User: The target is a 3-hydroxyacyl-CoA dehydrogenase from Bacillota, possibly only one domain of it. Target sequence: MLRYDYPYNGKRYLANLNTGEIHDLLNEKPQCQINEIINFKMADTYTEALVTLGFHTSYLKPNGCHYCLPSEDKG
The binder is an antibody Fv, heavy chain then light. Starting design: VH: EVQLVQSGAEVKKPGESLKISCKGSGYTFDDTYTGWVRQMPGKGLEWMGIIDYEDSLIRYSPSFQGQVTISADKSISTAYLQWSSLKASDTAMYYCARGTVSKELLGFWGQGTLVTVSS VL: DIQMTQSPSSLSASVGDRVTITCRASQSIGLVLNWYQQKPGKAPKLLIYAARTLHSGVPSRFSGSGSGTDFTLTISSLQPEDFATYYCQQLLNPPLTFGQGTKVEVK

The predicted pose of the binder on its target:
Amino acid sequence: MLRYDYPYNGKRYLANLNTGEIHDLLNEKPQCQINEIINFKMADTYTEALVTLGFHTSYLKPNGCHYCLPSEDKG
Amino acid sequence: EVQLVQSGAEVKKPGESLKISCKGSGYTFDDTYTGWVRQMPGKGLEWMGIIDYEDSLIRYSPSFQGQVTISADKSISTAYLQWSSLKASDTAMYYCARGTVSKELLGFWGQGTLVTVSS
Amino acid sequence: DIQMTQSPSSLSASVGDRVTITCRASQSIGLVLNWYQQKPGKAPKLLIYAARTLHSGVPSRFSGSGSGTDFTLTISSLQPEDFATYYCQQLLNPPLTFGQGTKVEVK
Repeated sequence: MLRYDYPYNGKRYLANLNTGEIHDLLNEKPQCQINEIINFKMADTYTEALVTLGFHTSYLKPNGCHYCLPSEDKG
Repeated sequence: EVQLVQSGAEVKKPGESLKISCKGSGYTFDDTYTGWVRQMPGKGLEWMGIIDYEDSLIRYSPSFQGQVTISADKSISTAYLQWSSLKASDTAMYYCARGTVSKELLGFWGQGTLVTVSS
Repeated sequence: DIQMTQSPSSLSASVGDRVTITCRASQSIGLVLNWYQQKPGKAPKLLIYAARTLHSGVPSRFSGSGSGTDFTLTISSLQPEDFATYYCQQLLNPPLTFGQGTKVEVK
């Protein structure tokens, strides 16, 4: 279920600017701990999330969340 | 309608400073990026750098890091490219381009600013 | 840094020809690639973004394909206004490098 309130604004993907982890909020799980993430940008597509991470943190390798985006989980 | 209007052509001497501008209209700056691109006479396109208007994060090409300054004034929808000391090798066409990550990143281009640096 | 290599550097073609231009990334960029057209004395014009998505107002004879490292711009039936130089650009990670360009000339 997407989160429509600010700052999530109904966007599907969350890019964690501290860890490089990308979450798919359509598949959000309690283990994602989305409420604990404070430094992030929202994106409508996975590609947008990747580009945003690259612009904001060149040292973090993008990684899909094990729980909500396992298809992009790279360990 | 998105429009990017760049400042006019410049004729300068080596050692002089220069600040050229790129003013946008027809969209909001939220989540937008402005990139600067150099094209030397008869050559291809070279990415110089990009600025995120939301947080003013700037990324430079290694070739241009320390050689130019990219900045923006969000209140007037304007980005800038600036040299503190021009060289003859800075003679080129300079383009700005804008867009958002969710749509056409660097999809809208200004008309270019020709900068000529000669003694 | 991600290098973009276009081929060919130039080609000669006639109106009506099918034209294919390739772009190769030195590492995977997914679909984060734009194609541009530039005519002499003019600013570049976006043709295709996200590797395959046609920009608004661009004729349907233009198409993009590929993902990862290998990308192709195709013009299905070349028109007189299509003689120009074409560039690819990766936009996944700075530096946001361009290919060196492909000039499409009248045969």
Where does the binder sit?

Advisor: No binder discussed here has been made or tested, and both the structures and the binding effects are computed. The modelled site is mostly helical: Tyr46, Thr47, Glu48, Leu50, Val51, Thr52, Gly54, Phe55 and His56, with Lys41 on a strand and Ser58 and Glu72 in loops. Binder residues carry the prefix H: or L:, target residues carry none, and numbering is sequential along each chain. In the starting design, the first reference, H:Tyr33, H:Ile50, H:Leu105, L:Pro94 and L:Leu96 cover Phe55. H:Asp52, H:Glu54 and H:Asp55 form salt bridges with Lys41, and the H:Arg59 side chain hydrogen-bonds to the backbone of Gly54 and Phe55.

User: Take H:D31E in CDR-H1, H:I50P in CDR-H2 and L:V32L in CDR-L1 together. Is this variant predicted to be the better binder?

Advisor: No, it is predicted to be worse, so the reference stays. There, H:Ile50 lies against Phe55 and L:Val32 against Val51, while H:Asp31 only grazes Lys11. The variant's contacts are modelled too uncertainly to read. Proline is smaller than isoleucine and may cover Phe55 less well, but no one substitution can be singled out.

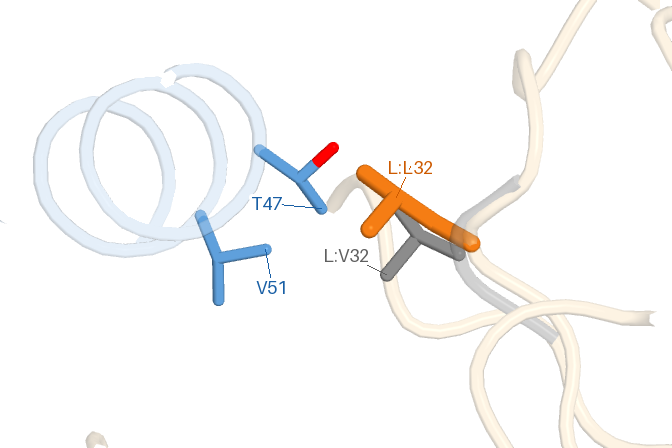
Close-up of L:V32L laid onto the earlier design's pose, with the old side chain gray, the new one orange and the target's Thr47 and Val51 blue. Dashes in these pictures mark polar contacts in a single prediction; some don't hold up in repeat predictions, and the text doesn't count them.

User: Would ordering L:V32T alone give me a better binder than I have now?

Advisor: No, an equivalent one is predicted, and the reference is unchanged. L:Val32 rests on Val51; L:Thr32 reaches Thr47, Leu50 and Val51, and H:Arg59 gains a hydrogen bond to the backbone of His56. Threonine is close to valine in size, which may be why it fits. The contacts don't explain why the extra ones bring no predicted gain.

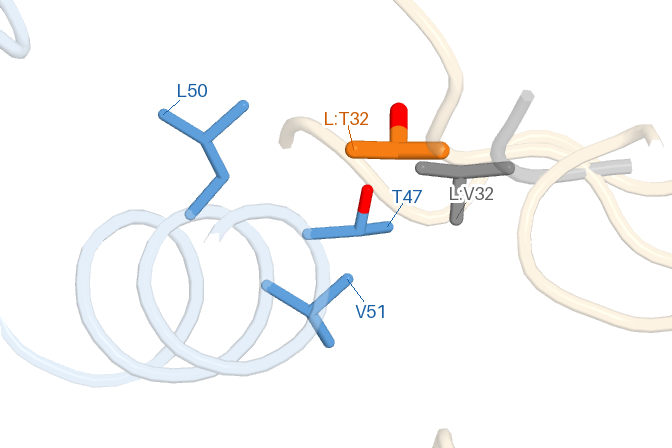
Close-up of L:V32T with the target's Thr47, Leu50 and Val51.

User: Now H:L57S in CDR-H2 with H:V101Y and H:S102H in CDR-H3. Is predicted binding lost?

Advisor: Yes, predicted binding declines, and the reference stays. In it, H:Leu57 sits against His56, H:Val101 against Glu48 and Val51, and H:Ser102 brushes Asp44 and Glu48. None of the new side chains has a trustworthy position. Serine is smaller and more polar than leucine, so it may cover His56 poorly; still, the three substitutions can't be separated.

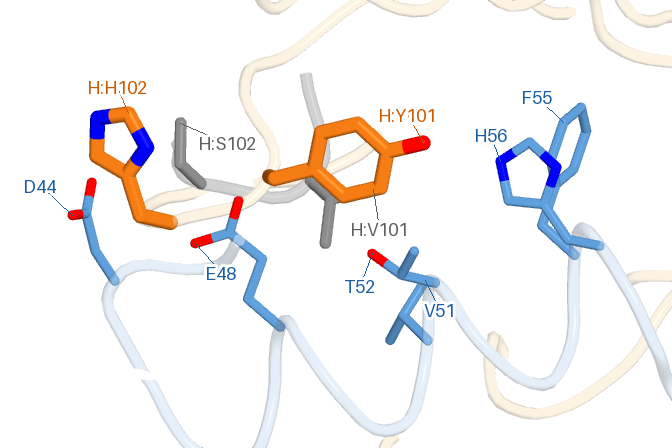
Close-up of H:V101Y and H:S102H with the target's Asp44, Glu48, Val51, Thr52, Phe55 and His56.

User: Could H:Y33Q, H:S102R and L:V32E together give the binder a tighter hold on the target?

Advisor: No, a looser hold is predicted, so none is carried forward. The reference has H:Tyr33 against Phe55, L:Val32 against Val51, and H:Ser102 lightly touching Asp44 and Glu48. The replacements' contacts can't be read with confidence. One plausible problem is the charge that glutamate brings to a spot where valine meets valine, though the blame may lie elsewhere in the set.

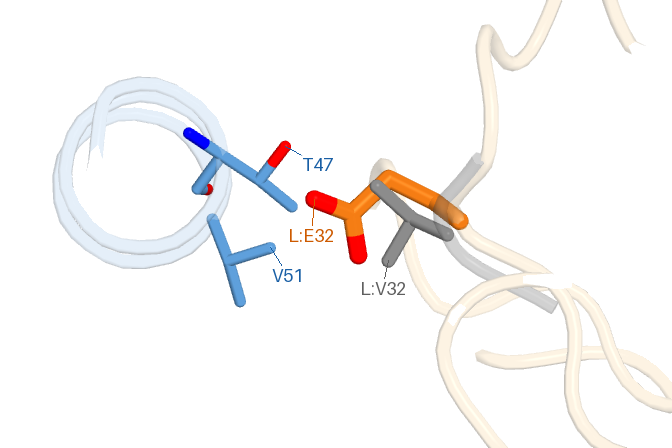
Close-up of L:V32E laid onto the earlier design's pose, with the target's Thr47 and Val51.

User: Does H:L57I alone give better predicted affinity than the reference has?

Advisor: No, about equal affinity is predicted, and the reference stands. H:Ile57 keeps the contact with His56 that H:Leu57 makes, plausibly because the two side chains match in size and greasiness. Elsewhere, the salt bridge from H:Asp52 to Lys41 disappears from the model without a predicted penalty.

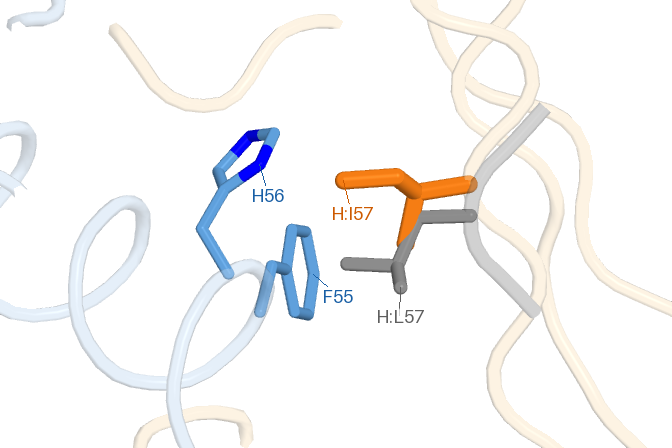
Close-up of H:L57I with the target's Phe55 and His56.

User: Relative to the reference, would H:E104L in CDR-H3 be expected to raise or lower binding?

Advisor: Raise it, most likely, so this variant becomes the new reference and H:Leu104 is carried forward. H:Glu104 has no lasting contact with the target, whereas H:Leu104 lightly touches Thr47 and Val51. Its neighbour H:Leu105 now lies against Val51, although H:Asp52 again loses its salt bridge with Lys41. The likely reason is that a greasy side chain suits the ground near Val51 better than a charged one.

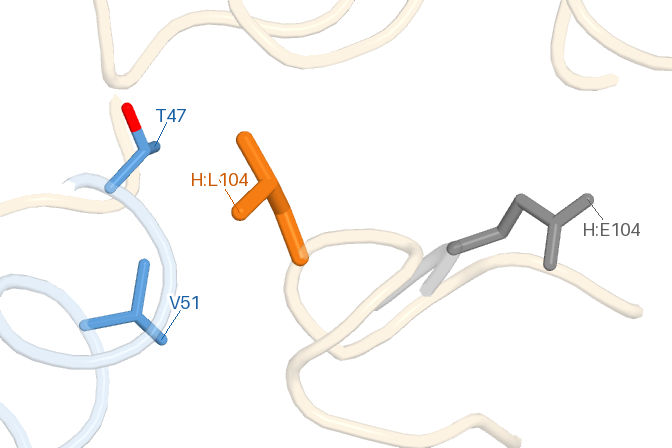
Close-up of H:E104L, the old binder laid onto the new pose, with the target's Thr47 and Val51.

User: From that reference, try H:L105I alone. Is it predicted to be the better binder?

Advisor: No, it is predicted to be worse, and the reference stays. H:Leu105 packs against Val51, but H:Ile105 has no dependable modelled position. Isoleucine is just as greasy and as large, so the difference may come down to side-chain shape. As the only substitution, it does account for the predicted loss.

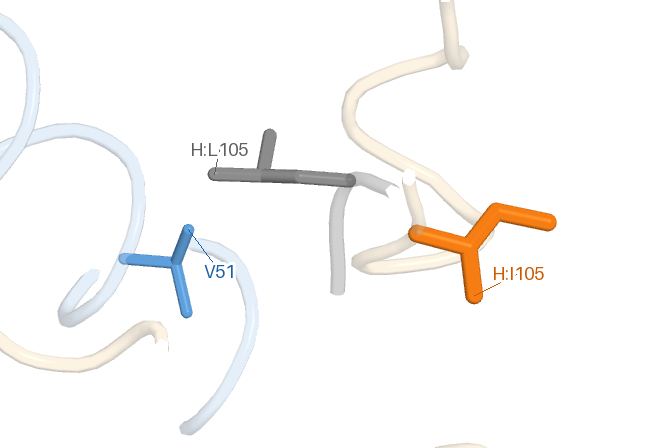
Close-up of H:L105I with the target's Val51.

User: Would ordering H:S56G, in CDR-H2, give me a better binder than I have now?

Advisor: No, an equivalent binder is expected, so the reference is kept. Neither H:Ser56 nor H:Gly56 makes a lasting contact with the target, which probably explains why trimming this small side chain matters so little.

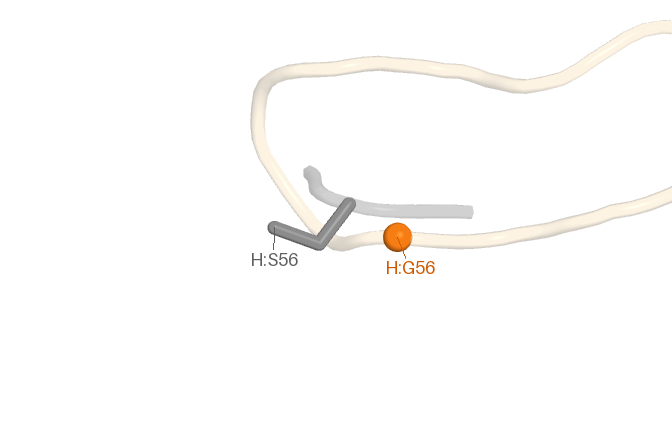
Close-up of H:S56G, with no target residue close enough to be drawn.

User: Next, H:Y33F, H:L104I and L:N93L in CDR-L3, all at once. Is predicted binding lost?

Advisor: Yes, predicted binding declines, and the reference holds. H:Ile104 sits more firmly on Thr47 and Val51 than H:Leu104 does, and L:Leu93 settles on Ser58, where L:Asn93 only brushed Gly54 and Ser58. Against that, H:Phe33 loses the contact H:Tyr33 has with Phe55, and H:Val101 loses Glu48. Those losses may outweigh the gains, but the model can't divide the effect among the substitutions.

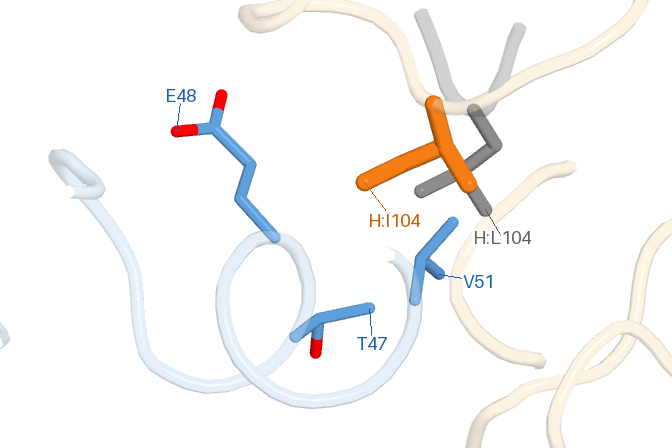
Close-up of H:L104I with the target's Thr47, Glu48 and Val51.

User: Could H:Y33G, L:L31I in CDR-L1 and L:L92E in CDR-L3 together give a tighter hold?

Advisor: No, a much looser hold is predicted, and the reference stays. In it, H:Tyr33 covers Phe55, L:Leu92 covers Leu50, and L:Leu31 skims Thr47. The new contacts are too uncertain to describe. Glutamate would set a charge beside greasy Leu50, a likely handicap, yet its share of the drop is unknown.

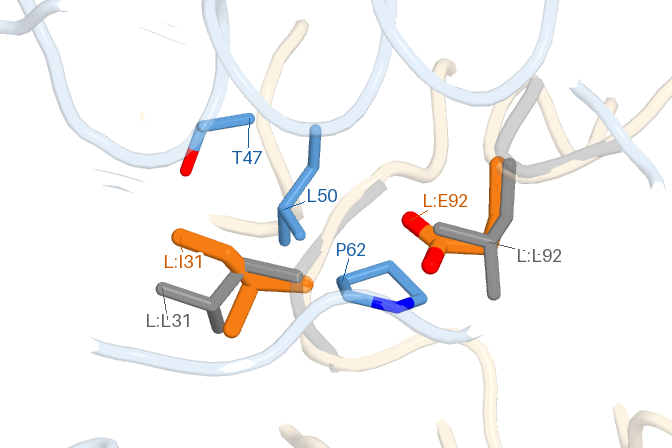
Close-up of L:L92E and L:L31I laid onto the earlier design's pose, with the target's Thr47, Leu50 and Pro62.

User: Does combining H:D52Y and H:E54W in CDR-H2 with H:V101Y in CDR-H3 give better predicted affinity than the reference has?

Advisor: No, far poorer affinity is predicted, so nothing changes in the reference. There, H:Asp52 leans on Phe55, H:Glu54 lightly touches Lys41, and H:Val101 lies against Glu48. The replacements can't be placed reliably. Removing two acids from the neighbourhood of basic Lys41 may hurt, but the three effects are not separable.

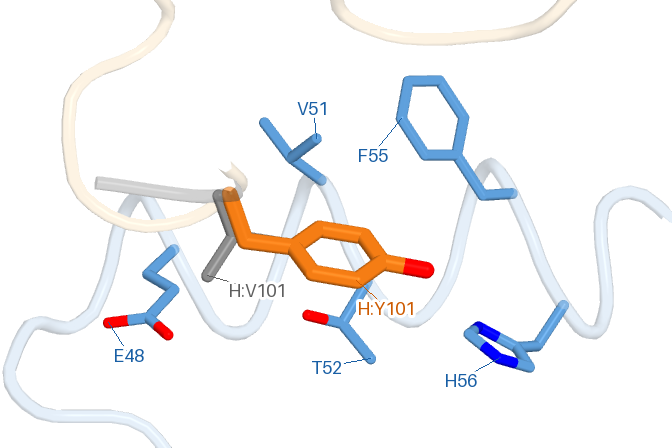
Close-up of H:V101Y with the target's Glu48, Val51, Thr52, Phe55 and His56.

User: Would H:Y33I, H:I51P in CDR-H2 and L:L31F together be expected to raise or lower binding relative to the reference?

Advisor: Lower it, most likely, and by a wide margin; the reference remains. H:Tyr33 rests on Phe55, H:Ile51 grazes the same residue, and L:Leu31 grazes Thr47. What replaces those contacts is unclear. Isoleucine has no aromatic ring to set against Phe55, which may contribute, but the proline and phenylalanine arrive at the same time.

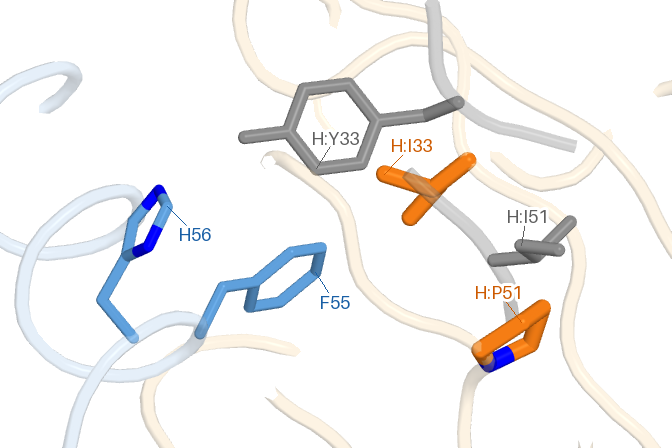
Close-up of H:Y33I and H:I51P with the target's Phe55 and His56.

User: Is the L:R52S variant, changed only in CDR-L2, predicted to be the better binder?

Advisor: No, it is predicted to be comparable, and the reference is retained. Neither L:Arg52 nor L:Ser52 has a lasting contact with the target, so even losing a positive charge here probably has little to act on.

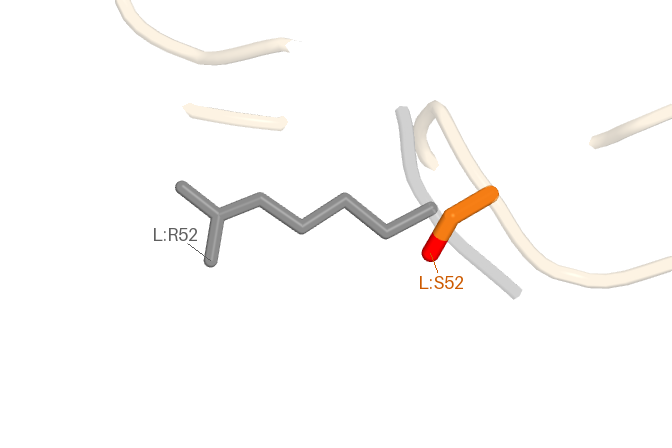
Close-up of L:R52S, with no target residue close enough to be drawn.

User: Would ordering H:D55E and H:L57Y in CDR-H2 with L:P94G in CDR-L3 give me a better binder?

Advisor: No, a worse binder is predicted, so the reference stays. H:Asp55 lightly touches Lys41 and His56, H:Leu57 covers Phe55 and His56, and L:Pro94 brushes Gly54, Phe55 and Ser58. The variant's own contacts can't be trusted. Tyrosine is bulkier than leucine and may fit less well, whereas similar-sized isoleucine held level; even so, the cause isn't isolated.

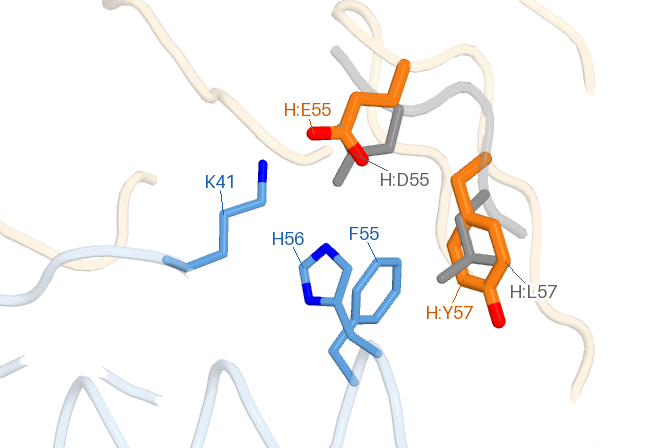
Close-up of H:L57Y and H:D55E laid onto the earlier design's pose, with the target's Lys41, Phe55 and His56.

User: Is predicted binding lost with H:D55E, H:T100P in CDR-H3 and L:N93S together?

Advisor: Yes, predicted binding declines, and the reference is untouched. H:Asp55 lightly touches Lys41 and His56, L:Asn93 brushes Gly54 and Ser58, and H:Thr100 has no lasting contact. The new arrangement is not clear. Glutamate keeps aspartate's charge but is longer, which may disturb the fit near Lys41; the other two substitutions could equally be responsible.

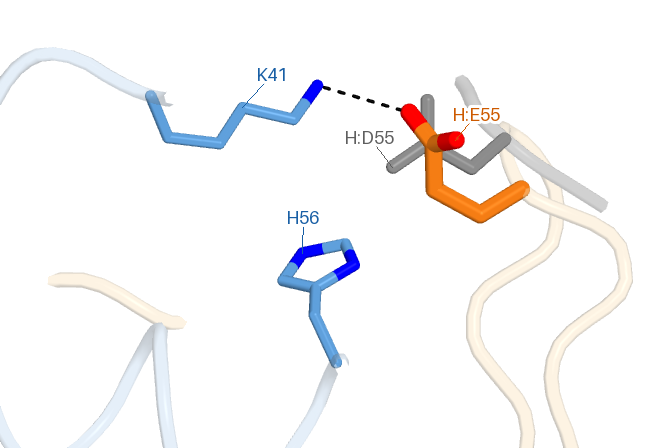
Close-up of H:D55E with the target's Lys41 and His56.

User: Could L:G30D in CDR-L1 with L:L92V and L:L96Y in CDR-L3 give the binder a tighter hold?

Advisor: Yes, a much tighter hold is predicted, and all three are carried forward in a new reference. L:Gly30 has no lasting contact, while L:Asp30 lies against Leu50, though uncomfortably near the like-charged Glu72. L:Val92 touches Leu50 and Gly54 more lightly than L:Leu92 touches Leu50. L:Leu96 has no lasting contact in the previous reference; L:Tyr96 lightly meets Gly54 and Phe55, where its aromatic ring may help. These modest contacts don't fully explain so large a predicted gain, nor show which substitution drives it.

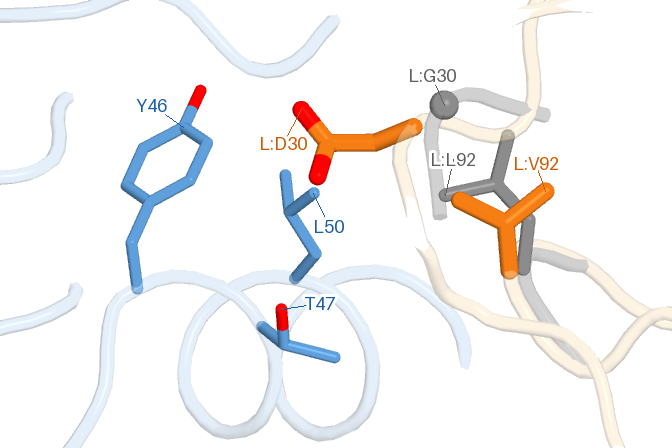
Close-up of L:G30D and L:L92V with the target's Tyr46, Thr47 and Leu50.

User: Which design is best overall, and how does it compare with the start?

Advisor: The best is the current reference, which combines H:E104L, L:G30D, L:L92V and L:L96Y and is predicted to bind far better than the start. Its modelled interface is only moderately certain. Final design: VH: EVQLVQSGAEVKKPGESLKISCKGSGYTFDDTYTGWVRQMPGKGLEWMGIIDYEDSLIRYSPSFQGQVTISADKSISTAYLQWSSLKASDTAMYYCARGTVSKLLLGFWGQGTLVTVSS VL: DIQMTQSPSSLSASVGDRVTITCRASQSIDLVLNWYQQKPGKAPKLLIYAARTLHSGVPSRFSGSGSGTDFTLTISSLQPEDFATYYCQQLVNPPYTFGQGTKVEVK

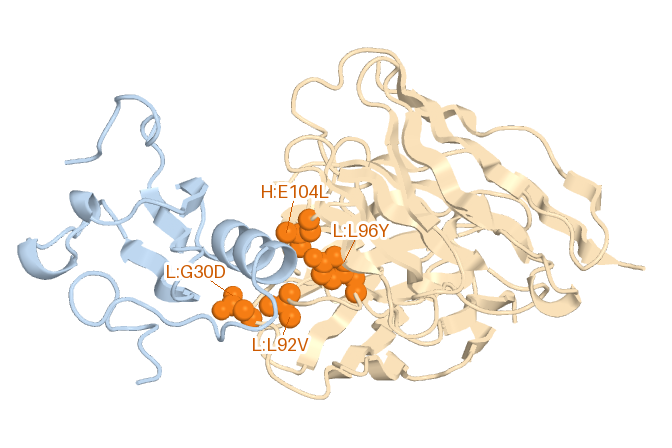
The whole final complex, target pale blue and binder pale orange, with the side chains that differ from the start as orange spheres.

User: What does this target want from a binder?

Advisor: The predictions favor a greasy, partly aromatic surface over Phe55, Val51 and Leu50, with acid near Lys41.

On the heavy chain, keep tyrosine at 33 against Phe55: glutamine, phenylalanine, glycine and isoleucine all appear in losing sets, though never alone. Keep isoleucine at 50 and valine at 101, with the same caution. Position 57 accepts leucine or isoleucine. Leucine at 105 has firmer support, since isoleucine alone is predicted to be worse, and leucine at 104 alone improves on glutamate. Aspartate at 55 faces Lys41, and both sets with glutamate there lose. The salt bridge from H:Asp52 seems dispensable, but replacing that residue was tried only within a losing set. H:Arg59, never varied, hydrogen-bonds through its side chain to the backbone of Phe55 and His56.

On the light chain, position 32 suits a small side chain, valine or threonine. Treat aspartate at 30, valine at 92 and tyrosine at 96 as a package, because their separate effects are unknown.

Be wary of glutamate at L:32 or L:92, and of proline at H:50, H:51 or H:100; each appears only in losing sets, so the warning is tentative. H:56 and L:52, away from the target, each tolerate the one change tried and offer little to gain.